Interviewer: The target is an SRPBCC family protein from Mycobacteriaceae: MANYIAKTLVVVAGLLGLRQYYRNWGTTKGECEQPLPGDDLVRAPASQTTEGVWVNAPSDVVWAELLRTLRDRAHVGRRLGVVVQMADISEGNHIVLQSTPTGLHAGSTWSVSVIPHGIDRCRILLRGRIGLRHPGQVVGVELSGPLRAIATRAMLRGVRRRVERISSTQRTRQ

The starting design is a 65-residue minibinder: PKGNVSLPELMRRALAQVIYDFFNPDDDDASYYAATADLSDEEDERFDELENEFSSLLFAFAHAV

The two are predicted to dock like this:
Amino acid sequence: MANYIAKTLVVVAGLLGLRQYYRNWGTTKGECEQPLPGDDLVRAPASQTTEGVWVNAPSDVVWAELLRTLRDRAHVGRRLGVVVQMADISEGNHIVLQSTPTGLHAGSTWSVSVIPHGIDRCRILLRGRIGLRHPGQVVGVELSGPLRAIATRAMLRGVRRRVERISSTQRTRQ
Amino acid sequence: PKGNVSLPELMRRALAQVIYDFFNPDDDDASYYAATADLSDEEDERFDELENEFSSLLFAFAHAV
Repeated sequence: MANYIAKTLVVVAGLLGLRQYYRNWGTTKGECEQPLPGDDLVRAPASQTTEGVWVNAPSDVVWAELLRTLRDRAHVGRRLGVVVQMADISEGNHIVLQSTPTGLHAGSTWSVSVIPHGIDRCRILLRGRIGLRHPGQVVGVELSGPLRAIATRAMLRGVRRRVERISSTQRTRQ
Repeated sequence: PKGNVSLPELMRRALAQVIYDFFNPDDDDASYYAATADLSDEEDERFDELENEFSSLLFAFAHAV
């Protein structure tokens, strides 16, 4: 006879497996563990993700497209009442965005680093760290994780697609 | 010729692509090129804008909770 304990363990195992699948897409263990700019802005995160993509383009092209994409997303966020501040910027290297909590909102930090690997290739790393105001918020943070991951993966793949299209066109012009 | 894709159809394709990218990490953008193959340059730019807007709305909603 199956019981609620066995069914609960299967559900928990499934959720842990799904969590593992989406949280650190495209990165190595070393990249997940390395310090990145802005990490100290949320000291005890309830959620940390590190996601990455390789882009076959020069880092200056990648940086320009990344800034444009982030600006567009900030405009959408403001329309929904999400206020994001630029906490740090190192031109061509990284940008750190910070959401400050109001009422029931958890504070979060989102860093994007562009790391050149030669002339025509670079690595983008996106790290999210989400803090809690109250312990009960952990359920909301964990349940909203897949939605955030859908959004961040779409952003990273979109930037890669647009940049690689731009870079290919520029090479053809030469 | 390319073109004449309605705005509701562009929106449906863009949303589907945003979700598809999550479930298909190894796809070499084949789905994207198939979804945009019959679009004019203007419709392709609109598709990219819709993709970005949908993913931005998802992120803002998930974060605003």

How does it sit on the target?

Designer: Its third helix lays L57, L58, F59 and A60 against a hydrophobic surface that includes target V76, L80, W110, L147 and A151. From the first helix, binder F22 reaches target Y21, Y22, A149 and I150. The binder's acidic D21, D29, D48 and E51 face a row of target arginines, R157, R160, R161 and R165. These structures, and every verdict on whether a change helps, hurts or leaves binding alone, are computed rather than measured.

Interviewer: For binding to the target, is the E53→Y + V65→L mutant an upgrade or a downgrade?

Designer: A predicted upgrade, so it becomes the template, the design that further changes build on. Binder position 53 trades a salt bridge with target R79 for a ring resting on V76. At the binder's tip, valine only grazes target L104, whereas leucine settles against S144. Closer packing may explain the gain, but neither change can take the credit alone.

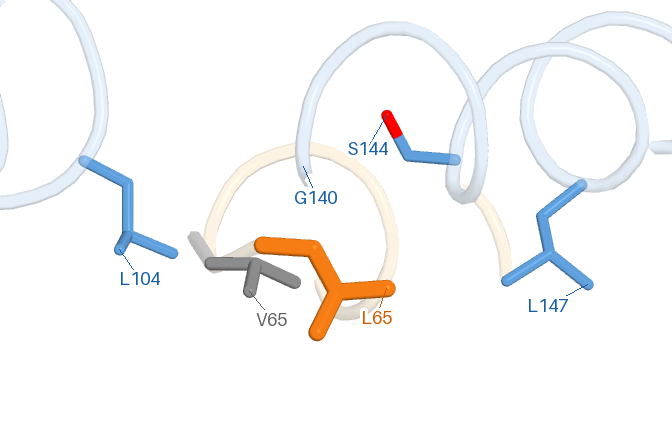
Binder V65→L, with the old side chain gray, the new one orange, and target L104, G140, S144 and L147 blue. Each close-up shows one of several predicted models, with close polar atoms joined by dashes; some don't hold up in repeat predictions, and the text doesn't count them.

Interviewer: True or false: D48→P + N52→D would cost the binder some of its binding.

Designer: True, and the predicted loss is large. In the template, D48 pairs with target R165 and touches R162, while N52 hydrogen-bonds to target R73. The mutant cannot be placed reliably, so its contacts are unknown. Proline removes a charge and may distort the third helix.

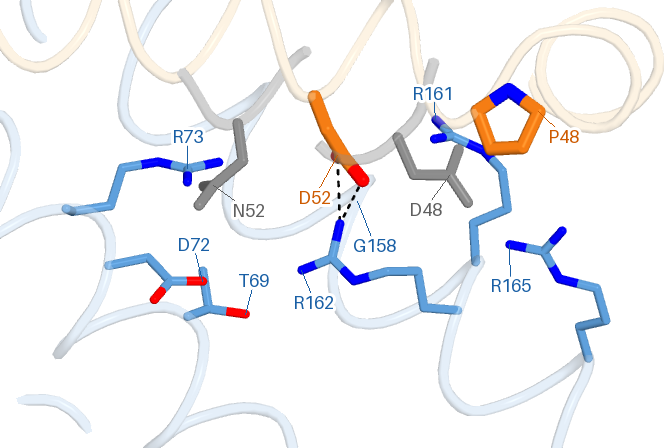
Binder D48→P + N52→D, with target D72, R73, R162 and R165.

Interviewer: What would you expect from N52→D alone?

Designer: Expect weaker binding, likely. The hydrogen bond to target R73 becomes a salt bridge, but the new negative charge lies close to target D72, and binder S55 loses a backbone hydrogen bond to R73. A neutral amide seems better suited to these oppositely charged neighbours.

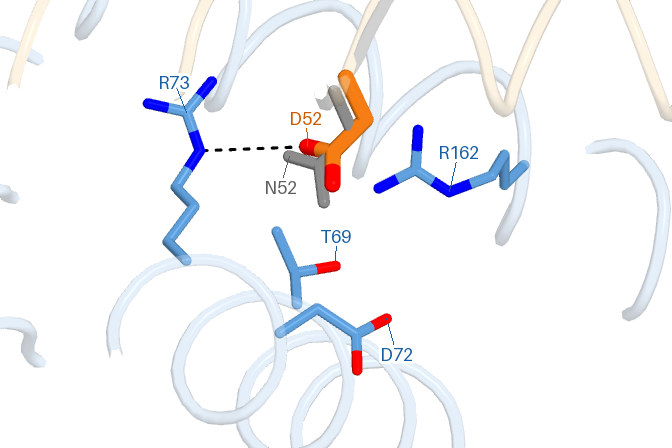
Binder N52→D, with target T69, D72, R73 and R162.

Interviewer: Is L58→I an upgrade or a downgrade?

Designer: An upgrade in the predictions, and it joins the template. Leucine in the third helix only skims target L147, I150 and A151, while isoleucine sits against them. Binder D21 also gains a backbone hydrogen bond to target R157. The two side chains are the same size, so branching nearer the backbone probably fits this patch better.

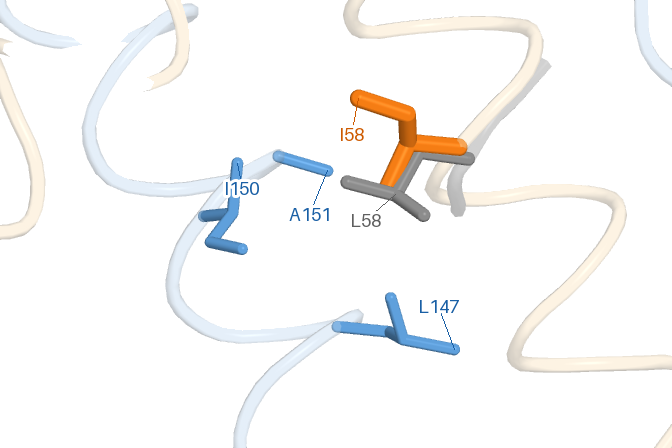
Binder L58→I, with target L147, I150 and A151.

Interviewer: True or false: F22→Y would cost some binding.

Designer: False; predicted binding is retained, and the template keeps F22. The tyrosine preserves the ring's contacts with target Y22, A149, I150 and R153, touches L18 and Y21, and hydrogen-bonds to the L18 backbone. Binder F23 reaches L18 too. These additions bring no clear benefit, perhaps because the ring already supplies what matters.

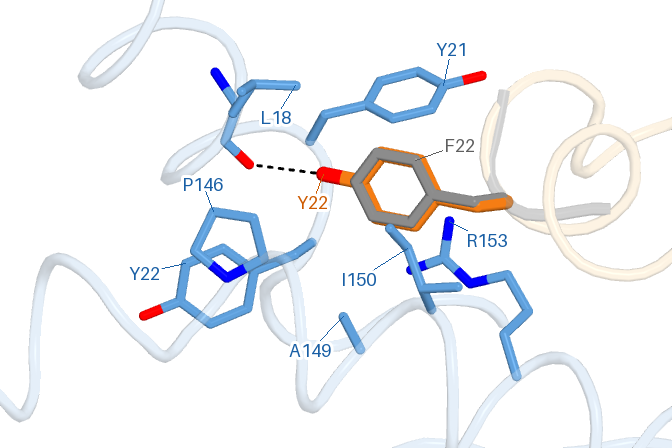
Binder F22→Y, with target L18, Y21, Y22, A149, I150 and R153.

Interviewer: What would you expect from N24→D?

Designer: Expect stronger binding, probably, and D24 is carried forward. In the loop after the first helix, asparagine makes a backbone hydrogen bond to target R157, while aspartate lies against that arginine and forms a salt bridge. Binder D27 swaps its backbone bond to R157 for a salt bridge with target R160, and binder P25 leaves target W25. The gain could come from the loop resettling as much as from the charge.

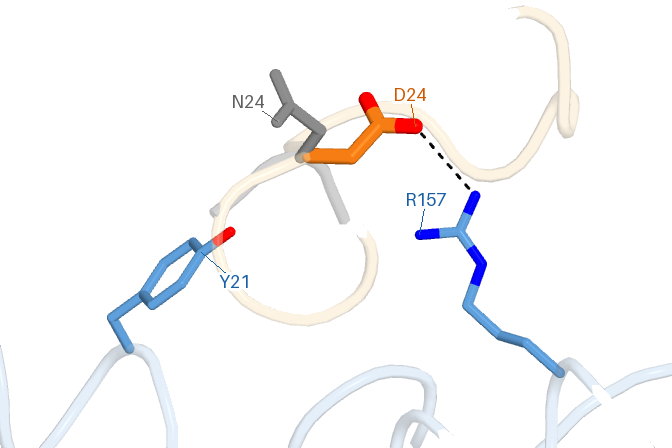
Binder N24→D, with target Y21 and R157.

Interviewer: Upgrade or downgrade for D21→Q + S55→W?

Designer: A large predicted downgrade. Binder position 21 loses its salt bridges to target R157 and R161 and hardly reaches the surface. At binder position 55, hydrogen bonds to target R73 give way to a bulky ring against I150, A151 and A154. Binder V18 and F22 also shed contacts. Lost charge pairing, crowding or both could be responsible.

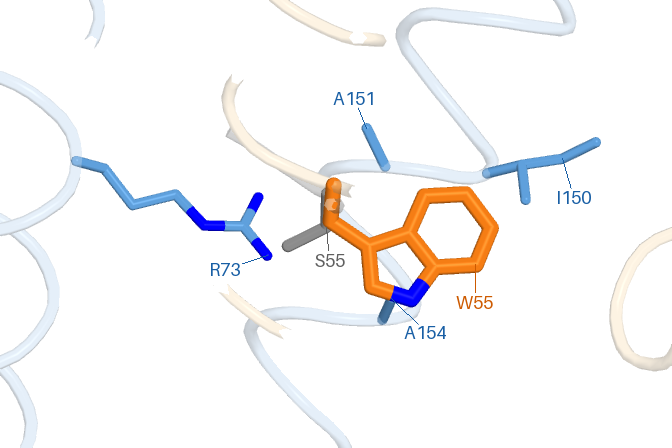
Binder S55→W, with target R73, I150, A151 and A154.

Interviewer: True or false: Y53→G would cost some binding.

Designer: True, binding is predicted to drop. The tyrosine covers target V76, whereas glycine makes no lasting contact. Glycine also tends to loosen helices, so the third helix may suffer along with the packing.

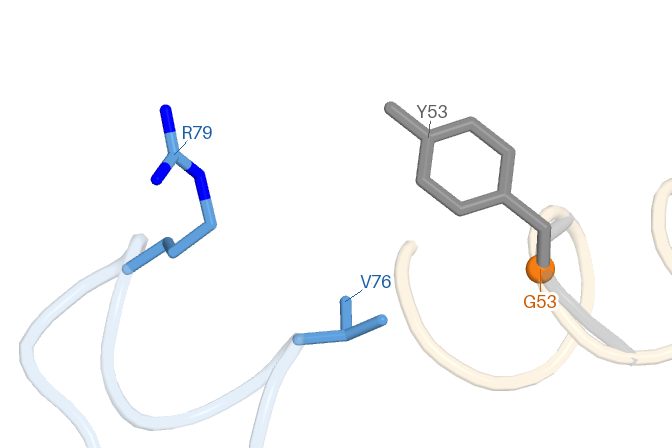
Binder Y53→G, with target V76 and R79.

Interviewer: What would you expect if D29→Q were applied?

Designer: Most likely weaker predicted binding. From the second helix, D29 forms salt bridges with target R157, R160 and R161. Glutamine still touches R161 and hydrogen-bonds to it, but a neutral group apparently cannot replace a charge amid these arginines.

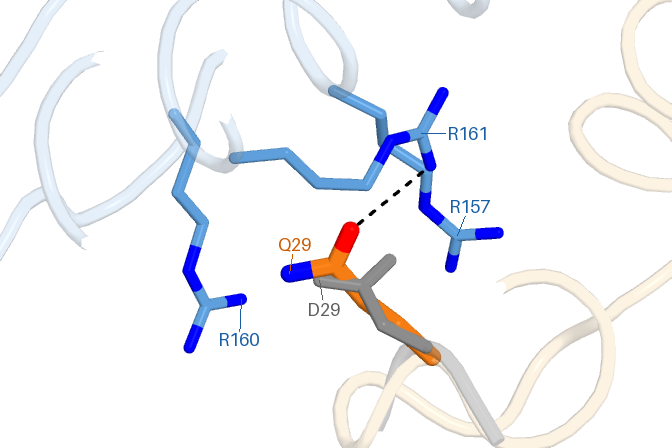
Binder D29→Q, with target R157, R160 and R161.

Interviewer: Is D24→L an upgrade or a downgrade?

Designer: Neither; it is a predicted sideways move, and D24 stays. The salt bridge with target R157 gives way to a backbone hydrogen bond. Binder P25 and D26 gain backbone bonds to target R157 and R160 respectively, and D26 meets target W25. The loop seems able to compensate, so charge at this position looks dispensable.

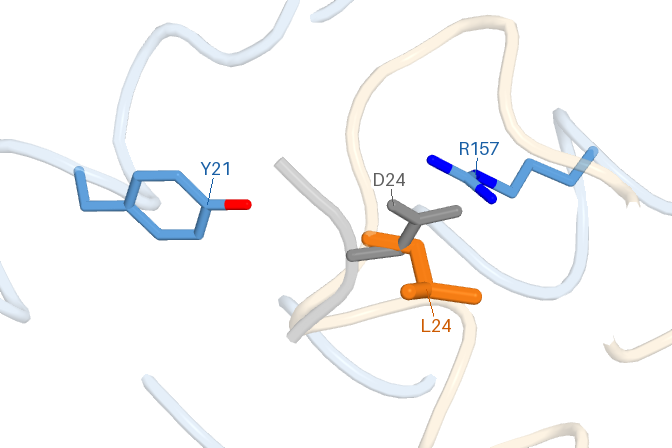
Binder D24→L, with target Y21 and R157.

Interviewer: True or false: F22→M would weaken binding.

Designer: True, according to the predictions. Methionine still reaches target Y22, A149 and I150, but the backbone hydrogen bonds to target Y21 and R153 disappear. A new contact between binder D21 and target A154 does not make up for it. A flexible chain may position this end of the helix less well than a flat ring.

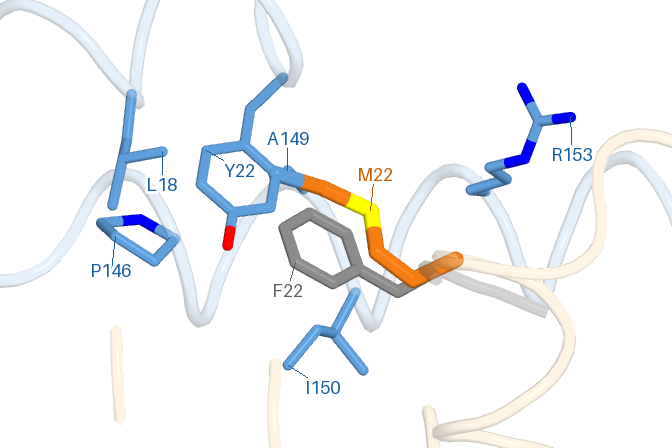
Binder F22→M, with target Y22, A149, I150 and R153.

Interviewer: What should we expect from D29→Y?

Designer: Expect weaker binding, likely. Tyrosine leans on target R161 and hydrogen-bonds to E164, but the salt bridges to the arginine cluster are gone. Together with the glutamine mutant, this suggests that the position needs its negative charge.

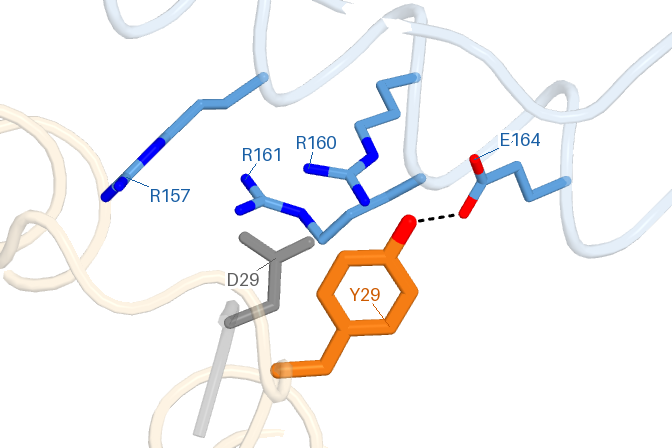
Binder D29→Y, with target R157, R160, R161 and E164.

Interviewer: Is the E51→H mutant an upgrade or a downgrade?

Designer: A computed upgrade, and the new template. This third-helix position gives up a salt bridge with target R161 and nestles against A154. Binder D21 now touches A154 too, binder P25 gains a backbone bond to target R157, and binder D26 meets target W25, although binder D27 loses its pairing with target R160. Since D21 and D29 already engage R161, a snug fit may be worth more here than another acid.

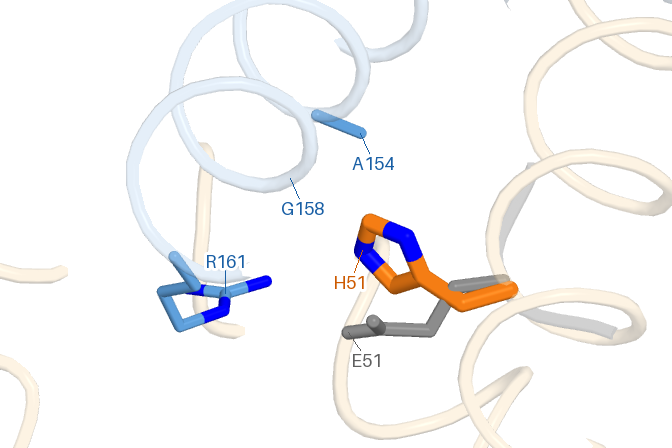
Binder E51→H, with target A154, G158 and R161.

Interviewer: True or false: V18→M + H51→E would cost some binding.

Designer: True, with a large predicted loss. Methionine in the first helix touches target A154, as valine does. Glutamate regains its salt bridge with target R161, but binder positions 51 and 21 both leave A154, and the loop contacts that came with histidine are undone. Removing histidine probably explains part of the loss, and the longer methionine may add to it.

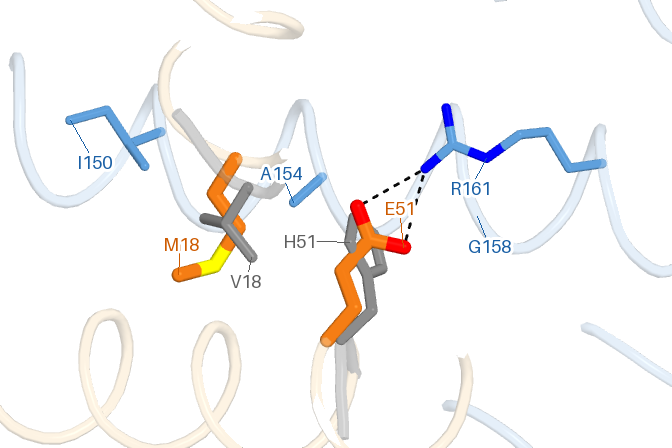
Binder V18→M + H51→E, with target I150, A154, G158 and R161.

Interviewer: What would you expect from F59→E?

Designer: Expect roughly unchanged binding, so F59 stays. The ring's contacts with target W110, A151 and T152 are replaced by a salt bridge to R73. Elsewhere, binder I58 gains target I150, while binder F61 loses target L147, among other shifts. The new charge pair may offset the lost packing.

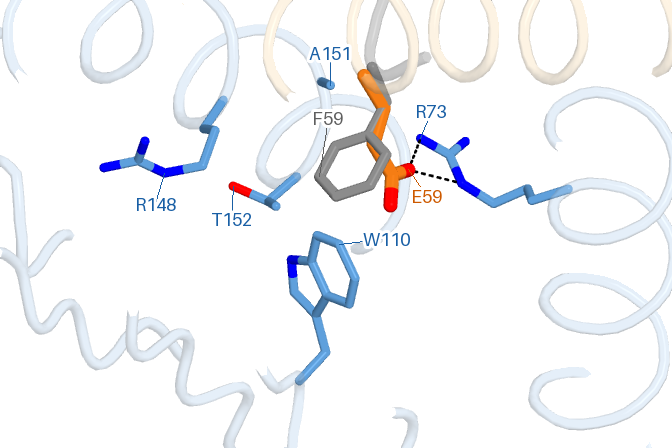
Binder F59→E, with target R73, W110, A151 and T152.

Interviewer: And F22→I, upgrade or downgrade?

Designer: A predicted downgrade. Isoleucine keeps target A149 and I150 but loses contact with target Y21 and Y22, along with the backbone bonds to Y21 and R153. Binder I19 picks up target I150, without rescuing the mutant. As with methionine, being hydrophobic seems insufficient beside the target's tyrosines.

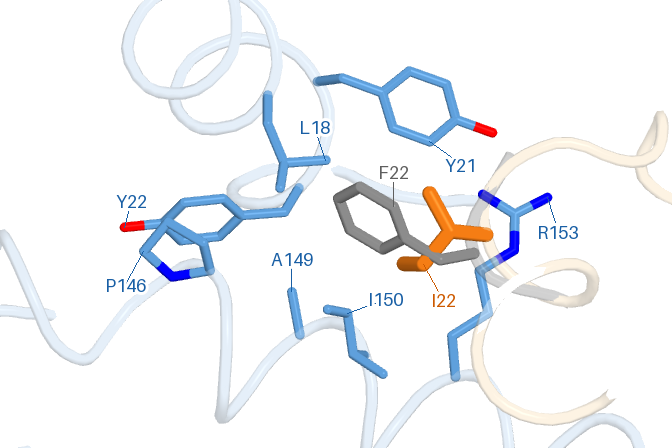
Binder F22→I, with target Y21, Y22, A149, I150 and R153.

Interviewer: Which design comes out on top?

Designer: The one carrying N24→D + E51→H + E53→Y + L58→I + V65→L: PKGNVSLPELMRRALAQVIYDFFDPDDDDASYYAATADLSDEEDERFDELHNYFSSLIFAFAHAL

It is predicted to bind far better than the start, and its interface is modelled with confidence.

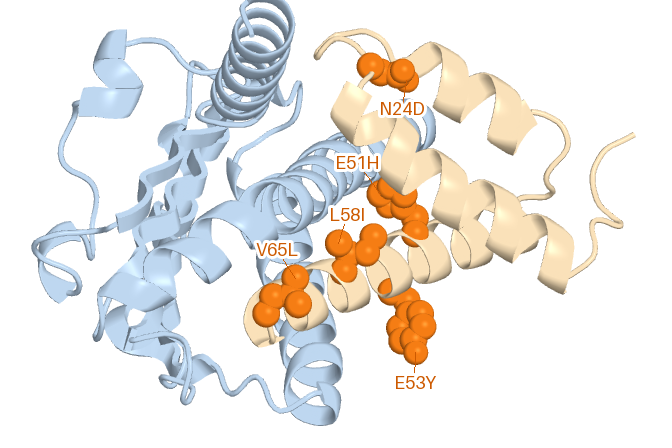
The whole final complex, with the target pale blue, the binder pale orange and the side chains that differ from the start as orange spheres.

Interviewer: So what does this target want from a binder?

Designer: The predictions favor an aromatic ring at binder position 22, either phenylalanine or tyrosine, and an acid at 29 facing the target's arginine cluster. Binder D21 and D48 also pair with arginines and look worth keeping, though each is changed only alongside another residue. Along the binder's third helix, the predictions favor histidine at 51, neutral asparagine at 52, tyrosine at 53 and isoleucine at 58. Leucine at 65 is supported only together with Y53. Positions 24 and 59 are more tolerant, each accepting an acidic or a hydrophobic side chain.

They disfavor methionine or isoleucine at binder position 22, neutral replacements at 29, an acid at 52 beside target D72, and glycine at 53. The pairs D48→P + N52→D, D21→Q + S55→W and V18→M + H51→E fare especially badly. Overall, they favor negative charge where the target's arginines converge, and well-fitted side chains against target V76, L147, A151 and A154.